Biochemist: The target is a DUF2442 domain-containing protein from Chloroflexota, possibly just one domain of it. What is the site like?

Structural biologist: It spans the N-terminal segment, acidic loops, parts of nearby strands and several helical stretches, including one near the C-terminus.

Biochemist: Here is the target: MAIFIDPVAVEPRNGYRIWVRYEDGVEGELDLSHLAGEGVFKAWDDRAFFEGVHINEEGGCVSWGCPPGSDMELDVAPDTGYARLLGITRERISAMSDEDEFFAAVEQAQRARKLAVNA

The starting binder is an antibody Fv: VH: QVQLQESGPGLVKPSQTLSLTCSFSGFSRSKGRVSIGWIRQPSGKGLEWLAHIEYDDDKYYNPSLKSRLTISKDTSKNQVSLKITSVTAADTAVYFCARLFSNIKVFSSWGQGTLVTVSS VL: DIQMTQSTSSLSASVGDRVTITCRASQSINNDLNWYQQKPGKAVKLLIYWAKILMSGVPSRFSGSGSGTDYTLTISSLQQEDFATYFCQQGDELPLTFGQGTKLEIK

Predicted complex (target, then binder):
């Protein structure tokens, strides 16, 4: 699912948090602890691996590359990260099964952000 | 990073159809979900928005040229095309394609432009 | 259609100067005002959207201000690489329209 705006910078933070900045200047911290310890995200138990987070410019996403012993890249969906930085809760995003609903929520959040900037 | 490149015929005779293609890359997961606009600039003059095509294939045209314009997208080739029918000398310009951030109506990344001259 | 007017077509300035470029809309555009930089042989670069939000990677010497119909781009301390043509564009309604441009030249 894409919203056409890619991350351009990322830094690891304490715990399972990352700071991300997007092309349009939207930035902030994302707490990924809900994924930690589950499936492929068990790779984050290695702190050095988690702190190797970077921008995959070809993929347009936040990535950790391949965990040791795997040929599958571990990354995070850029659209979901962007929506969360706009204040759309993880729970609300999870409840959306319709791509049009997700895009409409992002547009609404952008409109609210514009009003806050201009206030 | 997003890269866009225009290609066009360079020279077109009056009354013919001008065809332009925008090739784009750096849109990793959502190749067909990009919004692209066309803008032109006659020599020594300002910029004029011509058309744009949204991620969901909705199309928008400048009313001053609407009957002459057709925009289309080929997702499999990462290309957006613009056709302008019945060209005149007034259509001589540098033509740009640009990525549109459609929810904030801004052209975030631009190609370098391609010159099209309409000459008899 | 919303007409965008940049009344100054050309400005001369020196490195280190504070430069102000203005843009006027024919009706209120609710801060849907974007600024672009154009240099010969280079792709047009988006600097500012929503009148005052800097795009990632744009130097902090650039700033935008204004509301309603009147908007301003300011360069606080002009650098050699800032000599270019600057365009405003409104995103409030279709057709999207641009100002005629202000060329910033070395004095």

I call its heavy and light chains HC and LC, each numbered sequentially rather than by an antibody scheme. How should I read the results?

Structural biologist: The structures and binding effects are all computed, and it would take experiments to confirm them.

Biochemist: With the starting design as the baseline, what does LC S56→L do?

Structural biologist: It is predicted to bind far worse. This CDR-L2 serine hydrogen-bonds to target R21 and the backbone of Y22 and E23. Leucine has no hydroxyl, which may weaken that network, though the variant cannot be placed reliably.

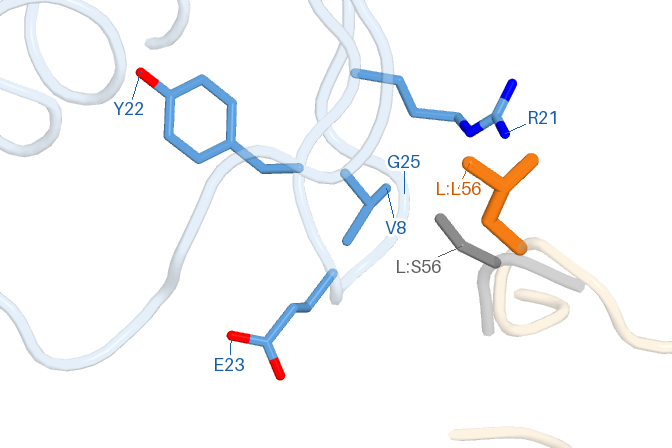
LC S56→L is laid onto the earlier pose near target R21, Y22 and E23, with the old side chain gray, the new orange and target residues blue. In every panel, a dashed line is a polar contact in that particular model; the discussion ignores those that don't recur across predictions.

Biochemist: What about HC F101→V, in CDR-H3?

Structural biologist: That is a far poorer predicted binder. The phenylalanine rests against target I5 and E23. No dependable pose emerges for valine, which is probably too short to fill the same space.

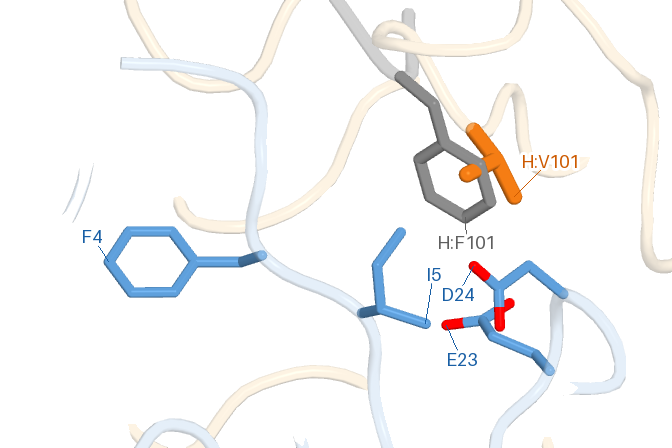
HC F101→V is shown with target I5 and E23.

Biochemist: And LC W50→D, in CDR-L2?

Structural biologist: By the score, it is far inferior. Tryptophan lies across Q110, R113 and K114 on a target helix. Aspartate might seem to suit those basic residues, but the binding mode becomes uncertain, suggesting that the broad ring matters more than a complementary charge.

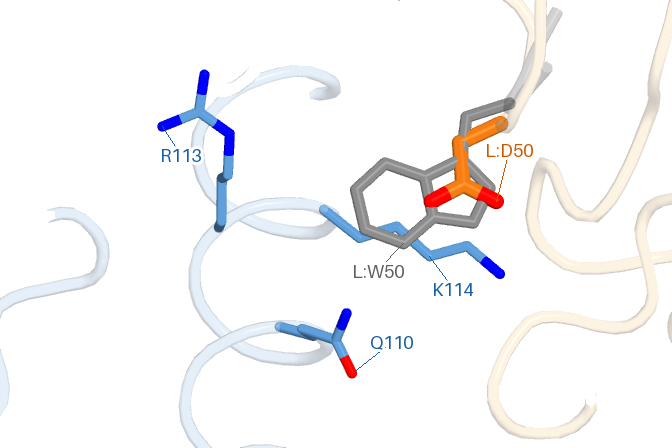
LC W50→D appears beside target Q110, R113 and K114.

Biochemist: The next round combines HC S30→M + HC R99→Y + LC S56→Y.

Structural biologist: Predicted binding is about the same, so the baseline stays. HC M30 gains packing against target F4. HC Y99 keeps arginine's contacts with F4 but loses the salt bridge to target E23. LC Y56 packs against target V8 and E23 and retains the backbone-to-backbone bond with E23, while giving up serine's other hydrogen bonds. Gains and losses may cancel.

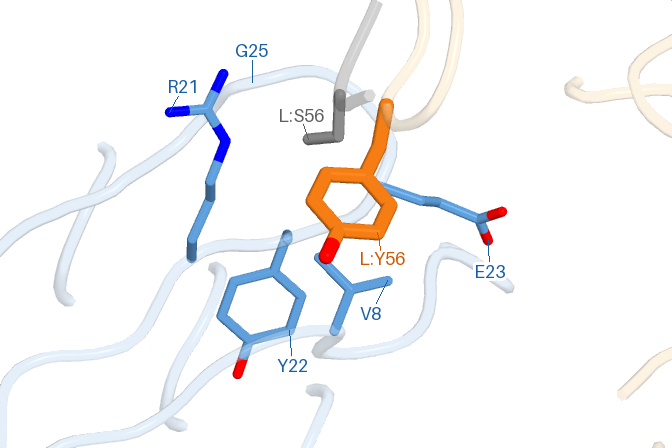
LC S56→Y is shown with target V8, R21 and E23.

Biochemist: How does HC S28→M fare?

Structural biologist: It is a poorer predicted binder. This CDR-H1 serine only grazes target E58 and G59, and the variant has no trustworthy pose, so the contacts don't explain the drop.

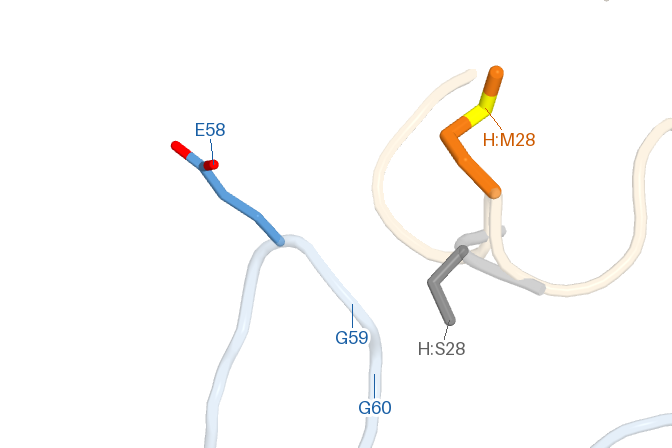
HC S28→M appears near target E58, G59 and G60.

Biochemist: What comes of HC S28→D + HC R29→K + LC S56→D?

Structural biologist: Together they are predicted to bind far worse. HC R29 ordinarily leans on target P78, while HC S28 and LC S56 sit near target E58 and E23, respectively. Aspartates could be repelled there, but the new contacts are unresolved and no single mutation can be blamed.

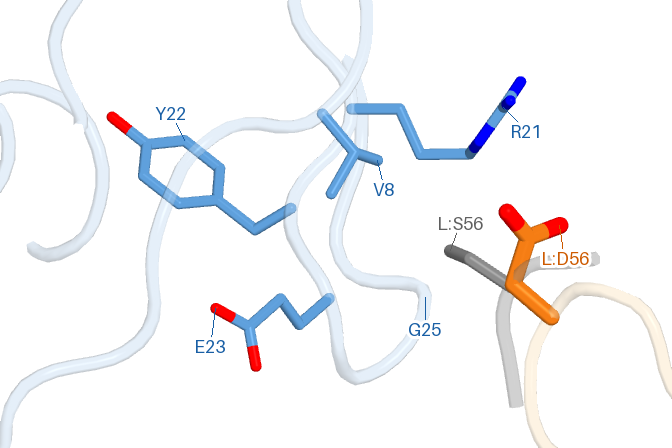
LC S56→D is shown with target R21, Y22 and E23.

Biochemist: And HC R33→F?

Structural biologist: That variant is inferior by the score. Arginine both packs against target F4 and forms a salt bridge with E99. Phenylalanine's placement is unclear, but it cannot supply the charge, which plausibly accounts for the loss.

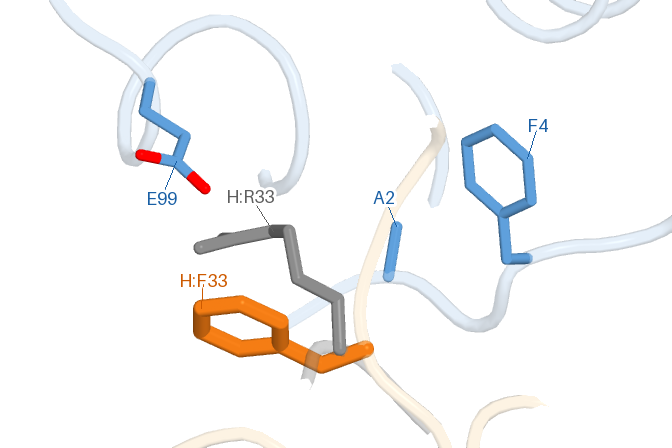
HC R33→F appears with target F4 and E99.

Biochemist: What happens with HC S30→Y?

Structural biologist: It is a far better predicted binder and becomes the baseline. Serine has no steady partner, whereas tyrosine packs against target F4 and hydrogen-bonds to D6. A ring with a polar tip seems well suited to that mixed surface. Elsewhere, HC R29 gains packing and a hydrogen bond at target G60, and HC N103 meets target E107.

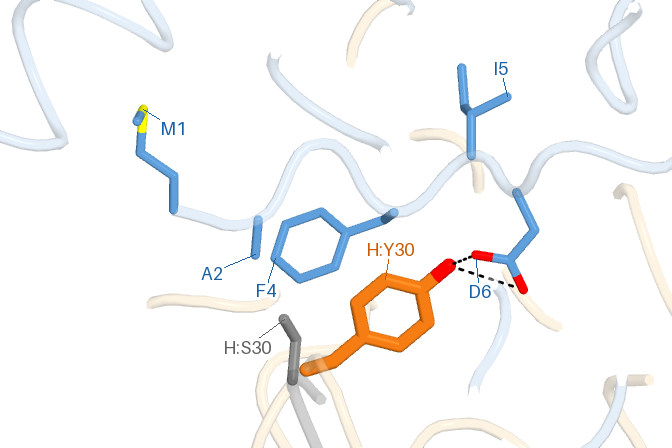
HC S30→Y is shown with target F4 and D6.

Biochemist: On that baseline, what does LC Y49→R do?

Structural biologist: It is far inferior by the score. This framework tyrosine lies against target D24 and hydrogen-bonds to its backbone and to R113. Arginine yields no convincing pose, perhaps because it removes the ring and brings positive charge close to R113.

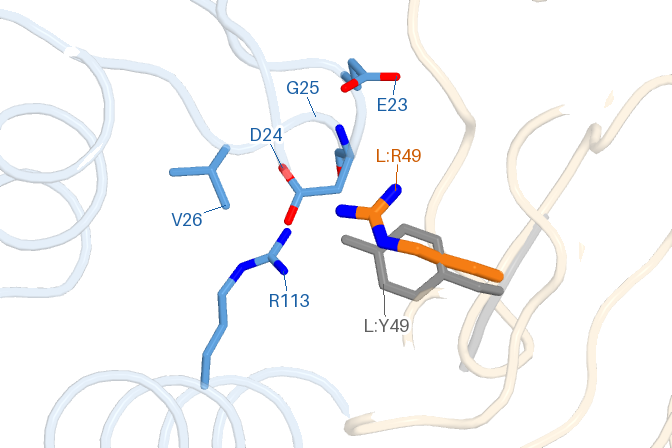
LC Y49→R is laid onto the earlier pose near target D24 and R113.

Biochemist: How about LC W50→Q?

Structural biologist: Predicted binding is far worse, with no settled arrangement. Neutral glutamine, like aspartate, does not replace tryptophan against target Q110, R113 and K114, which again points to lost packing surface.

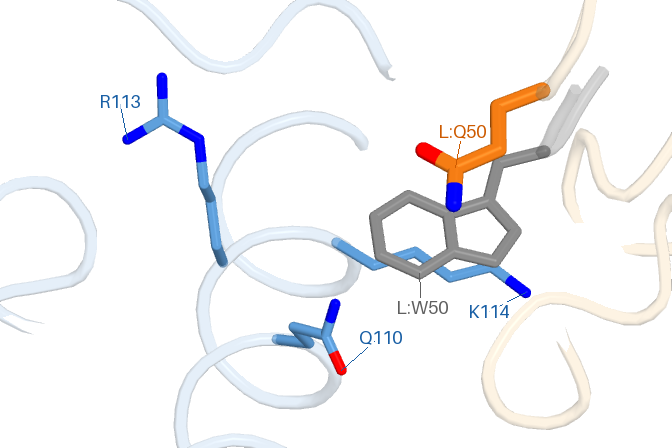
LC W50→Q appears beside target Q110, R113 and K114.

Biochemist: And HC Y30→M?

Structural biologist: It is predicted to bind worse, so tyrosine stays. Methionine still touches target F4 but loses the hydrogen bond to D6, suggesting that packing is only part of tyrosine's contribution.

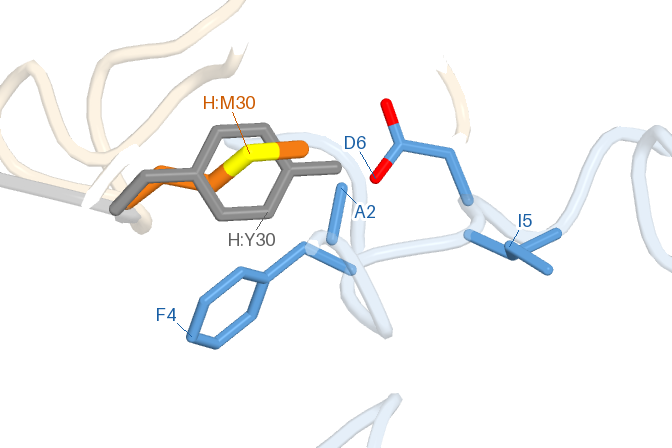
HC Y30→M is shown with target F4 and D6.

Biochemist: What does LC S56→I give?

Structural biologist: A far poorer predicted binder, whose position on the target is uncertain. Like leucine, isoleucine cannot reproduce serine's side-chain hydrogen bonds around target R21, Y22 and E23. Size alone seems an incomplete explanation, since tyrosine is tolerated alongside other mutations.

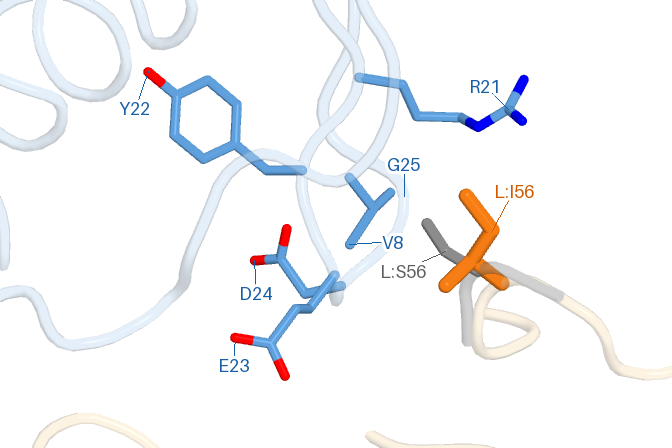
LC S56→I appears with target R21, Y22 and E23.

Biochemist: The next round is HC Y60→S + HC I104→L + LC I53→L.

Structural biologist: This combination is superior by the score, and all three enter the baseline. HC position 60 has no steady target contact before or after. HC L104 now just brushes target D24 and Q110, and LC L53 packs against target V117 as isoleucine does. HC R29 loses its packing with target G60. These small changes neither explain the gain nor single out a mutation.

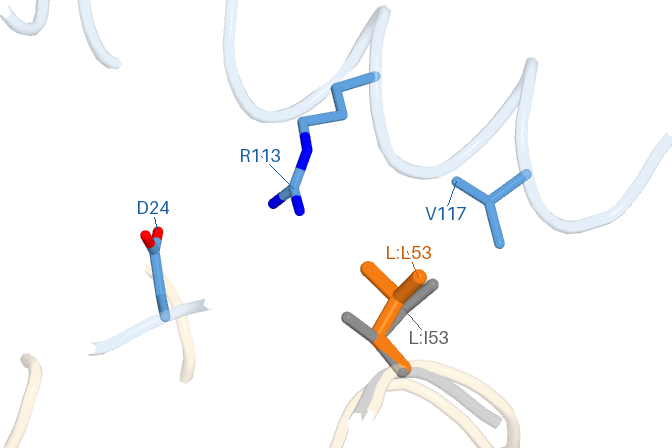
LC I53→L is shown with target D24, R113 and V117.

Biochemist: What about LC D32→W, in CDR-L1?

Structural biologist: It is predicted to bind far worse. Aspartate forms a salt bridge with target K114. Tryptophan removes the charge and adds bulk, either of which could explain why no reliable pose is found.

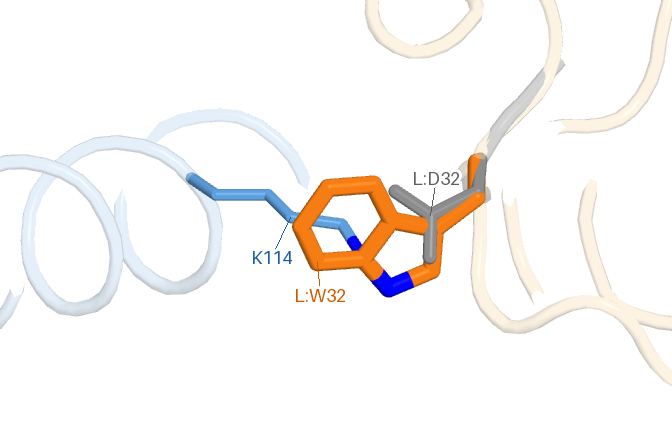
LC D32→W is laid onto the earlier pose beside target K114.

Biochemist: And HC R33→Y + HC Y55→I + HC F101→N?

Structural biologist: That set is inferior by the score. HC Y33 keeps contact with target F4 but loses the E99 salt bridge. HC I55 also keeps F4 but no longer reaches target F103. HC N101 trades packing against target I5 and E23 for a hydrogen bond to the F4 backbone.

Elsewhere, HC R99 gains packing with F4, but HC R29 loses a bond to the I5 backbone and HC N103 lets go of target E107 and Q110. The losses apparently dominate, though their individual costs are unknown.

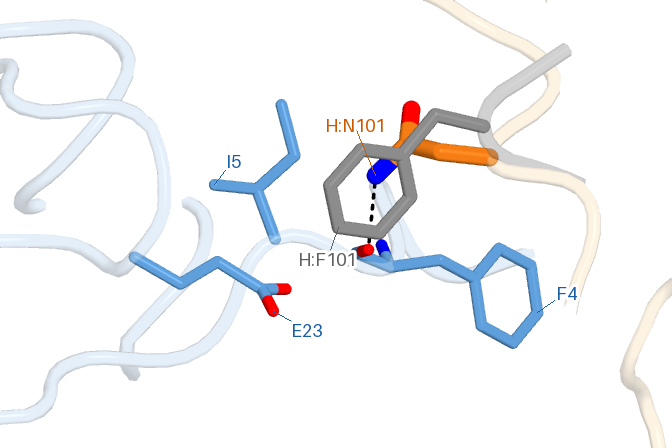
HC F101→N appears with target F4, I5 and E23.

Biochemist: How does LC L96→W fare, in CDR-L3?

Structural biologist: It is predicted to bind better and is carried forward. Neither side chain touches the target consistently, although HC Y55 gains packing against target A2. The larger ring might adjust neighbouring binder loops, but direct contacts offer no explanation.

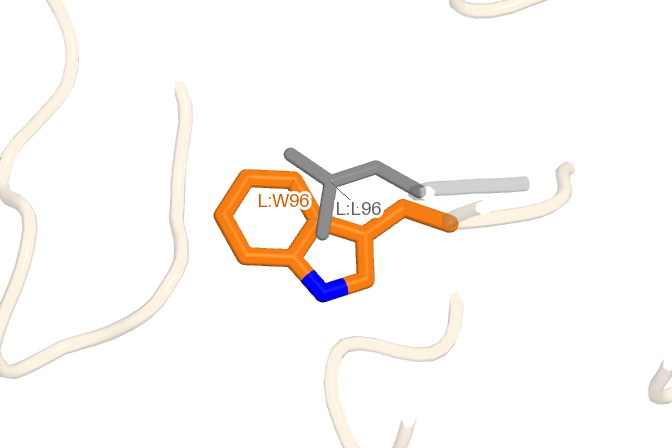
LC L96→W is shown with no target residue close enough to draw.

Biochemist: What happens with LC Y49→K?

Structural biologist: It is a far poorer predicted binder, so the baseline stays. The pose shifts, and lysine hydrogen-bonds to the backbone of target S94 and M96 instead of engaging D24 and R113. HC R29 also loses its contacts with target D6, G60 and P78. As with arginine, a flexible positive side chain seems a poor substitute for this tyrosine.

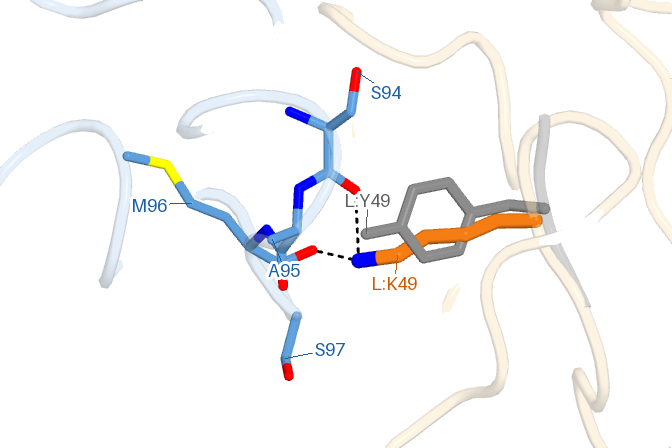
LC Y49→K appears near target S94 and M96, with the old binder laid onto the new pose.

Biochemist: Which design ranks highest overall?

Structural biologist: The one carrying HC S30→Y + HC Y60→S + HC I104→L + LC I53→L + LC L96→W. It is predicted to bind far better than the start, with a confidently modelled interface.

Its sequence is: VH: QVQLQESGPGLVKPSQTLSLTCSFSGFSRYKGRVSIGWIRQPSGKGLEWLAHIEYDDDKSYNPSLKSRLTISKDTSKNQVSLKITSVTAADTAVYFCARLFSNLKVFSSWGQGTLVTVSS VL: DIQMTQSTSSLSASVGDRVTITCRASQSINNDLNWYQQKPGKAVKLLIYWAKLLMSGVPSRFSGSGSGTDYTLTISSLQQEDFATYFCQQGDELPWTFGQGTKLEIK

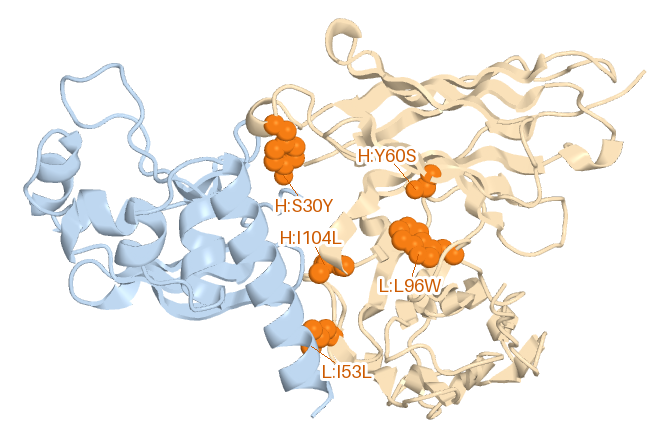
The whole final complex shows the target in pale blue, the binder in pale orange and side chains that differ from the start as orange spheres.

Biochemist: So what does this target want from a binder?

Structural biologist: Around the target's N-terminus, the predictions favor aromatic packing supported by polar bonds: tyrosine at HC 30 for target F4 and D6, and phenylalanine at HC 101 for target I3, I5 and E23. Arginines answer the nearby acids, with HC R29 pairing with target D6 and D79, HC R33 with E99, and HC R99 with E23.

Along the target's C-terminal helix, they favor the broad ring of LC W50, the charge of LC D32 opposite target K114, and LC Y49 bridging target D24 and R113. LC S56 suits the polar groups around target R21 to E23. LC W96 is worth keeping without a clear contact explanation, as are HC S60, HC L104 and LC L53 as a group.

The predictions argue against replacing the rings at HC 30, HC 101 or LC 50 with nonaromatic side chains, or removing the charges at HC 33 and LC 32. They also disfavor positive residues at LC 49, leucine or isoleucine at LC 56, and methionine at HC 28.